The target is a bacterial VOC domain-containing protein.

Target sequence: MKIRQLIPELLVENMARSLKFYNQVLGFKSEIVFPEDKPIFAQVGRDGVQIMLYDRSDFQKEIPKLKKIKMAGTVLLYFKAEKIESFYQEIRDKIKVVQLLHQTSYGSLEFSFEDCNGYLIAFSEMIKK

Starting minibinder sequence: GYKEVKKEGDVIIRAKEYPDKDIIIFLLKIGDKDVEVILDWENSIIKGYYNGYVKELASGKPPFSEERLIDFAEYLAKKFIKEVEEEEKKQ

The two are predicted to dock like this:
């Protein structure tokens, strides 16, 4: 068995709001939007990273055993990135900040926030000497 | 063999499943255009073949029912046709 890729699939309650947030705040591009007129599924991508968004009510219909899934949980999406300080300054007023931009004891620059659905996201950059 | 799974307007879709390989192949005829869409569950990839072009159409798959997978394959095929024809116009 060989793992080739991981693509997070996030349940959303408002697809249009989620697409706007990921496109306009986080800079992801919509790669798949299906159906086009009232999307129940989307794939957004940036820099070779993809995230899937799935309409929560439609997802429960496709997989009935999962009726009472909470949208957010104990998972955090941790992104290693570059130039995150300028990005943080650009978006800080458009996100719900959990940890302000700070330097960690192990030599990284990092911040974390909740997306428009309450999912935890962090961006981290190794500080080069 | 391939089984006809949709015939509506100028769209005809045939499918063949390879359950031991976790693969579904859709052959789509959309007007005078022939597109093949391969759902490869083992590799979590959806590939398209059209007019000599080959492309990864999706790098994962949602947990769709069989009926919705047919509609999704049609969506991907039509999008691929548009992308190829737009690229050919640039040349």

All structures and changes in binding described here were predicted computationally, and none was confirmed by measurement.

Trial 1 modeled A58M, which appeared to enhance binding to the target. On a binder strand, A58 had only grazed the target's I32. The longer methionine packed against both I32 and F41, and the binder's neighboring S59 gained a hydrogen bond to target Q5. A flexible, nonpolar side chain probably helped by covering hydrophobic surface that alanine could not reach. This design became the reference.

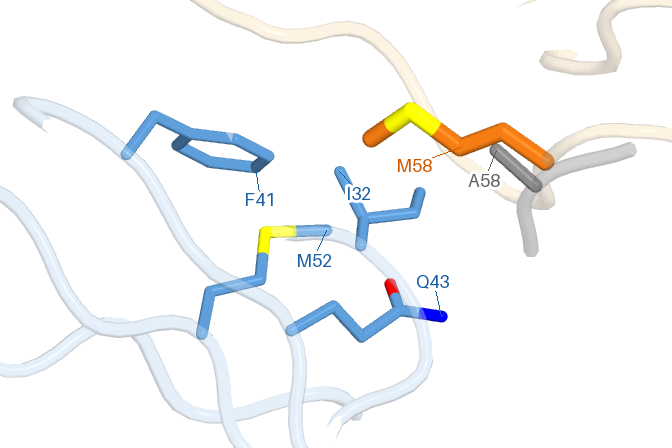
A58M is shown with the old side chain in gray, the new one in orange and target residues I32, F41, Q43 and M52 in blue. These views use one predicted model apiece and draw its polar contacts as dashes; the text counts only contacts that most of the models share.

In trial 2, K79S was predicted to bind as well as the reference. K79, on the binder's helix, had made only marginal contact with target E31, and serine made no lasting contact at all. Although lysine and glutamate carry opposite charges, this pair seemed to contribute little. The reference kept K79.

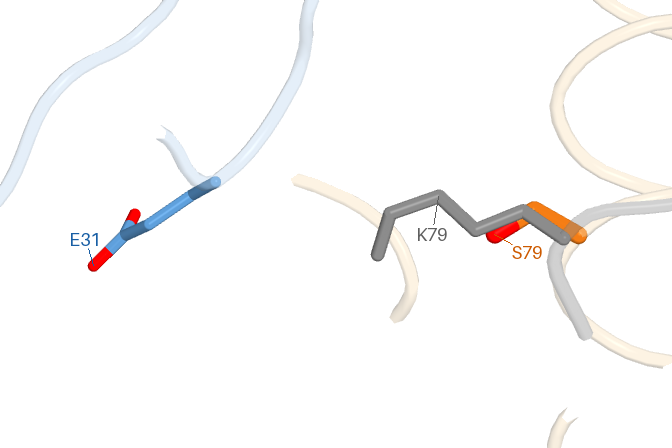
K79S is shown with target E31.

Swapped into the reference in trial 3, M58I did not appreciably alter predicted binding. Isoleucine preserved the packing on target I32 and F41 and also reached M52. The patch apparently accepted a branched hydrophobic side chain as readily as an unbranched one, with no evident reward for the added contact. M58 stayed.

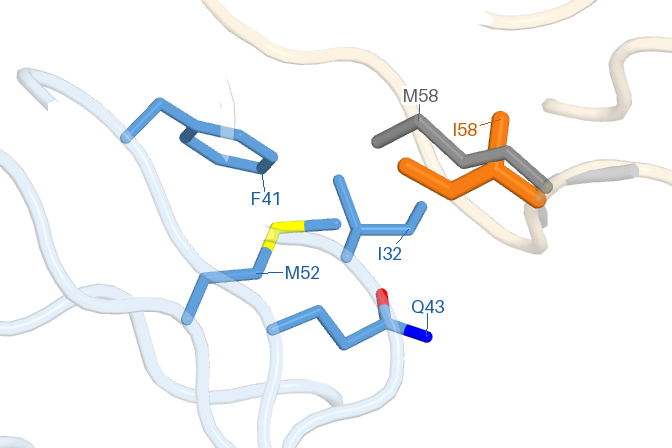
M58I is shown with target I32, F41, Q43 and M52.

According to the prediction in trial 4, the R68L variant bound about as well as the reference. From the binder's helix, R68 had packed on target F34 and I40, hydrogen-bonded to Y54 and formed salt bridges with D58 and E62. Leucine gave up the polar bonds but lay against F34, I40 and E62, while the binder's F64 lost touch with I40. Either the salt bridges were worth little, as is common near solvent, or leucine's nonpolar packing made up for them. R68 was retained.

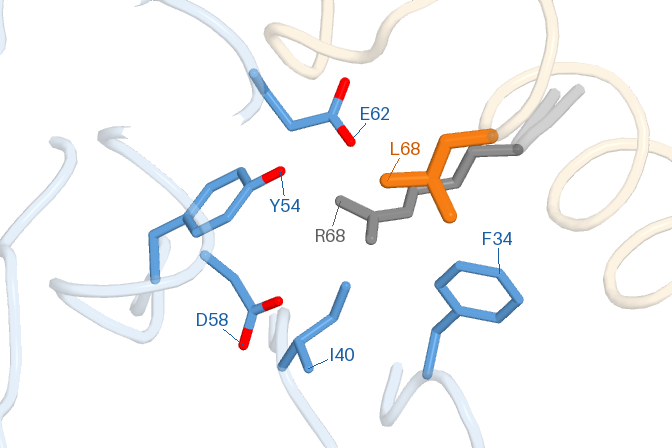
R68L is shown with target F34, I40, Y54, D58 and E62.

Trial 5 combined M58E+S65K+R68L, and the computed call was no real difference. E58 traded the packing on target I32 and F41 for contact with Q5, including a hydrogen bond, and a backbone hydrogen bond to Q43. Beside it, the binder's L57 settled against target E31 and I32, and S59 switched its hydrogen bond from Q5 to Q43. In the binder's loop, K65 kept the backbone bond to target E62 and added packing there, while L68 still covered F34 and I40. The strand's new contacts may have offset the loss of methionine. None of these mutations was kept.

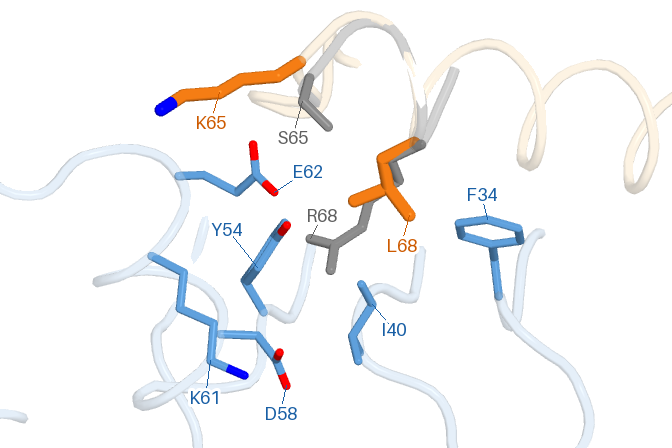
R68L and S65K are shown with target F34, I40, Y54, D58 and E62.

Trial 6 modeled P63A+F64R+K79L, which appeared to impair binding severely. No reliable bound arrangement emerged, so only the old contacts could be read. In the binder's loop, P63 had rested on target Y54 and F59, and F64 on F34, I40, F41 and Y54. Putting a charge into that largely aromatic patch was a plausible cause, especially as K79 had already seemed dispensable, but the mutations were not tested separately. The reference stood.

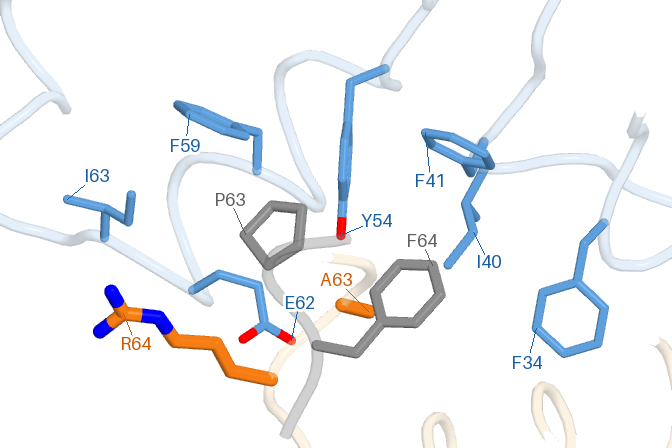
F64R and P63A are shown with target residues including F34, I40, F41, Y54 and F59.

Versus the reference, S59F+R68N+Y75F in trial 7 was predicted to bind worse. The binder's F59 lost the serine's hydrogen bond to target Q5 and only brushed I7, I32 and Q43, while M58 shifted off I32 and F41 toward Q5 and Q43. N68 hardly reached F34, I40 or E62. On the helix, F75 still packed on target V33, F34 and E36, but lost I32 and, lacking a hydroxyl, the hydrogen bond to the V33 backbone. Any of these losses could have contributed, and the set was discarded.

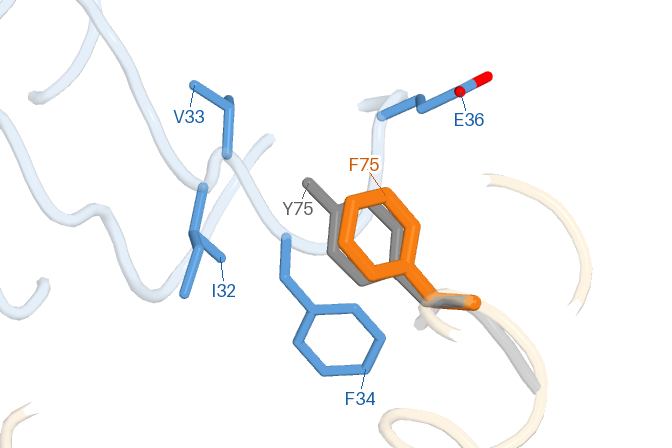
Y75F is shown with target I32, V33, F34 and E36.

Introduced into the reference in trial 8, L57F+S59E+F64K sharply impaired predicted binding, leaving no dependable model of the complex. The binder's L57 had been only lightly in touch with target I32, and S59 had bonded to Q5. As in trial 6, a positive charge replaced the F64 ring among the target's hydrophobic side chains. That parallel cast suspicion on position 64, though the strand mutations may also have mattered. Nothing was carried forward.

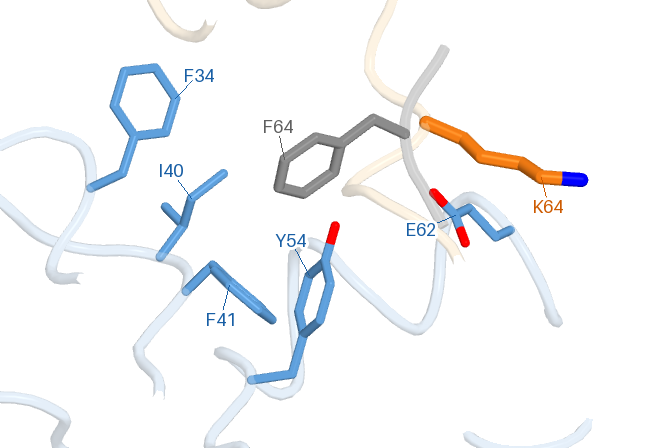
F64K is shown with target F34, I40, F41, Y54 and E62.

The prediction for trial 9 had the F72I variant binding worse than the reference. From the binder's helix, F72 had spanned target I32 and F34, whereas isoleucine reached only F34. The binder's F64 also lost I40, although that had happened without penalty in trial 4. Hydrophobic character alone was evidently not enough at position 72, and the ring's reach and flat face probably mattered. F72 stayed.

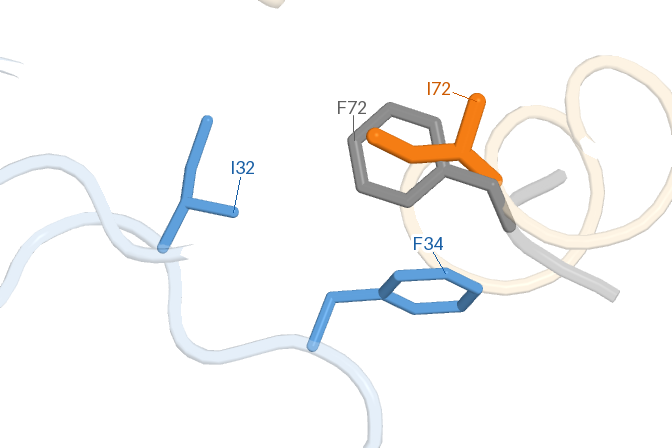
F72I is shown with target I32 and F34.

For P63F+F64I+R68Y in trial 10, the computed call was worse. The binder's F63 packed on target F59 and made a backbone hydrogen bond to Y54. I64 held on to F41 alone, giving up F34, I40 and Y54. Y68 packed on I40 and hydrogen-bonded to target D58, but lost F34 and the salt bridges. With positions 64 and 68 both withdrawn from F34, thinner coverage of that ring was a reasonable explanation. The reference was unchanged.

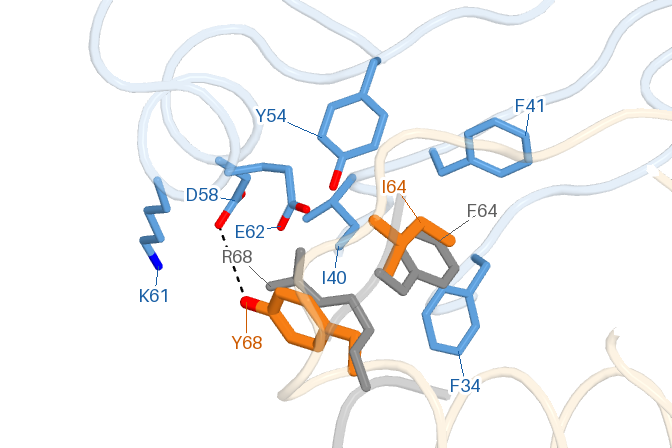
R68Y and F64I are shown with target residues including F34, I40, F41, Y54 and D58.

Trial 11 modeled P62F+F64V+R68N, which appeared to weaken binding. The binder's P62 had packed on target F41, but phenylalanine there found no stable partner. V64 touched only F34, and N68 scarcely did so. The binder's P63 picked up F41 and a backbone bond to Y54, yet S65 lost its backbone bond to target E62 and F72 lost I32. Smaller side chains at 64 and 68, and the loss of a rigid proline, may together have loosened the fit. These mutations were dropped.

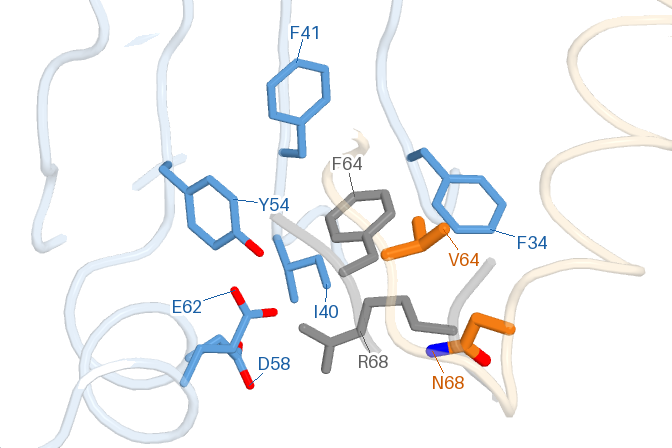
R68N and F64V are shown with target F34, I40, F41, Y54, D58 and E62.

Compared with the reference, R68K+D71Y+Y75E in trial 12 was predicted to bind far worse, and the binder could not be placed with confidence. All three mutations lay on its helix. Lysine preserved the charge of R68, and D71 had only skimmed target F34. Y75E looked the most disruptive, putting an acid near target E36 in place of a ring that had covered I32, V33 and F34, but its share could not be isolated. The reference remained.

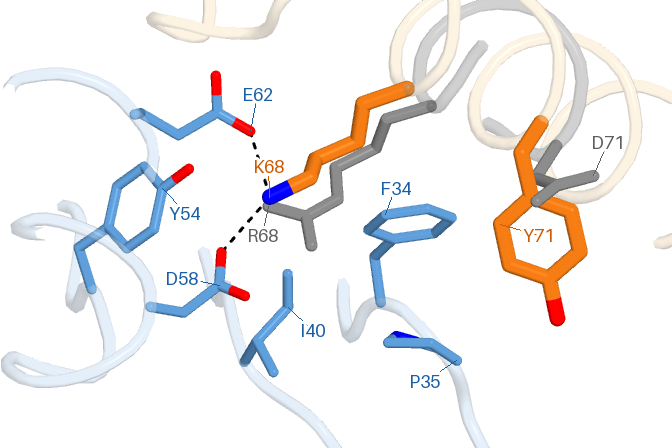
R68K and D71Y are shown with target residues including F34, I40, Y54, D58 and E62.

Swapped into the reference in trial 13, D71E left predicted binding essentially unaltered. Both acids made only glancing contact with target F34. An extra methylene with the same charge apparently offered that ring little more to pack against, and D71 was kept.

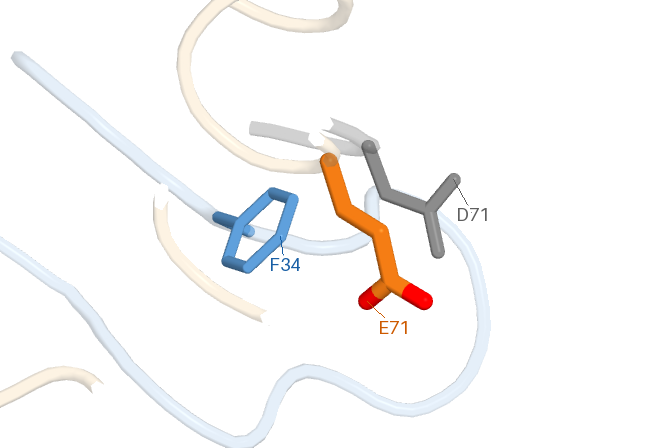
D71E is shown with target F34.

According to the prediction in trial 14, the S59N+K61R+P63R variant bound far better than the reference. On the binder's strand, N59 kept the hydrogen bond to target Q5, packed on and bonded to Q50, and made a backbone bond to Q43. In the loop, R63 retained the proline's packing on target Y54 and F59, extended it to E9 and I63, and added a salt bridge with E9 and a backbone bond to Y54. R61 only brushed target M52 and Y54, where lysine had made no steady contact. The binder's M58 gained M52, while F64 and R68 both let go of Y54.

An amide suited the target's glutamines, and arginine could lay its long chain on nonpolar surface while pairing with an acid. Both were plausible sources of the gain, though no mutation was tested alone. All three were carried into the new reference.

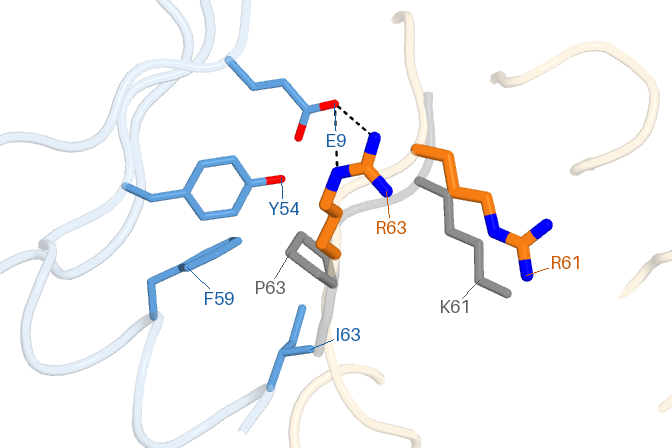
P63R and K61R are shown with target E9, Y54, F59 and I63.

Trial 15 brought in L57Y+P62W+S65H, and the computed call was far worse. Neither Y57 nor W62 held a contact with the target, so the proline's packing on F41 went unreplaced. H65 leaned on target E62 without the serine's hydrogen bonds, and the binder's M58 came away from I32, F41 and Q43. New contacts from binder F64 to target Y54 and from D71 to F34 did not compensate. The bulky rings may have unseated the strand and loop, and the reference was kept.

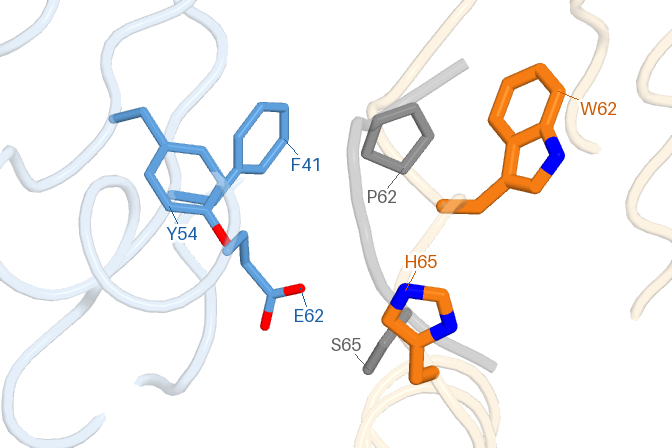
S65H and P62W are shown with target F41, Y54 and E62.

Trial 16 modeled R63H+F64M+Y75L, which appeared to impair binding greatly. H63 kept the backbone bond to target Y54 and the packing on F59 and I63, but met E9 with a hydrogen bond instead of a salt bridge and no longer packed on Y54. M64 lost I40, and L75 retained only F34, forfeiting I32, V33 and the bond to the V33 backbone. The binder's M58 and N59 both lost Q43, despite scattered new contacts elsewhere. These individually conservative-looking mutations probably eroded several anchors at once, and none was adopted.

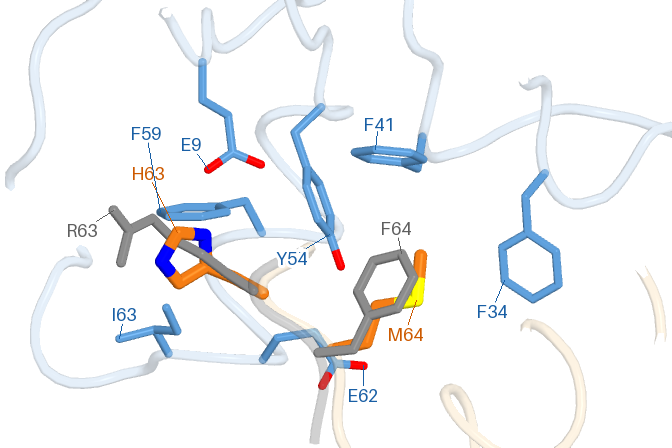
R63H and F64M are shown with target residues including E9, F34, F41, Y54, F59 and I63.

The best design overall came from trial 14 and carried A58M+S59N+K61R+P63R. It was predicted to bind far better than the starting design, with a confidently modeled interface.

Final minibinder sequence: GYKEVKKEGDVIIRAKEYPDKDIIIFLLKIGDKDVEVILDWENSIIKGYYNGYVKELMNGRPRFSEERLIDFAEYLAKKFIKEVEEEEKKQ

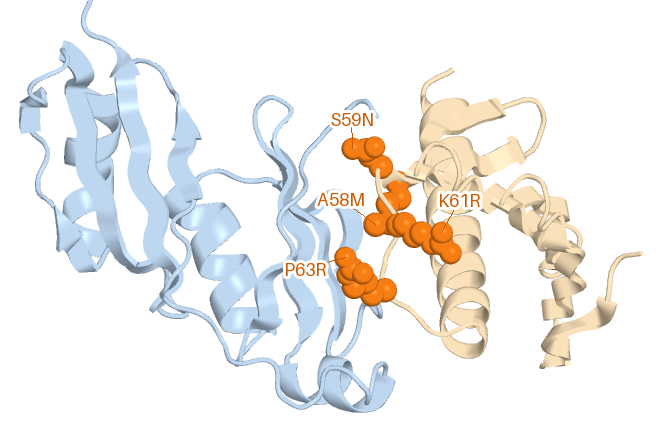
The final complex is shown with the target in pale blue, the binder in pale orange and the side chains that differ from the start as orange spheres.

The predictions favored broad coverage of the target's hydrophobic patch at I32, V33, F34, I40 and F41, chiefly by the binder's M58, F64, F72 and Y75. Methionine and isoleucine served equally at 58, and glutamate was tolerated in a combination that rearranged the strand's contacts. Phenylalanine beat isoleucine at 72. Every variant that replaced F64 or Y75 fared worse, though always with other mutations present.

Around that patch, the favored design placed an amide at binder position 59 for target Q5, Q43 and Q50, and arginine at 63 for E9, Y54, F59 and I63; both arrived together with R61. It kept P62 against target F41 and S65 bonded to target E62. Position 68 accepted arginine or leucine, both of which packed on F34 and I40, while conservative D71E and shortening K79S made little difference. The predictions argued for avoiding charged or smaller residues at 64 and 75, asparagine at 68, and large rings at 57 and 62, with the caution that each was seen only in combination.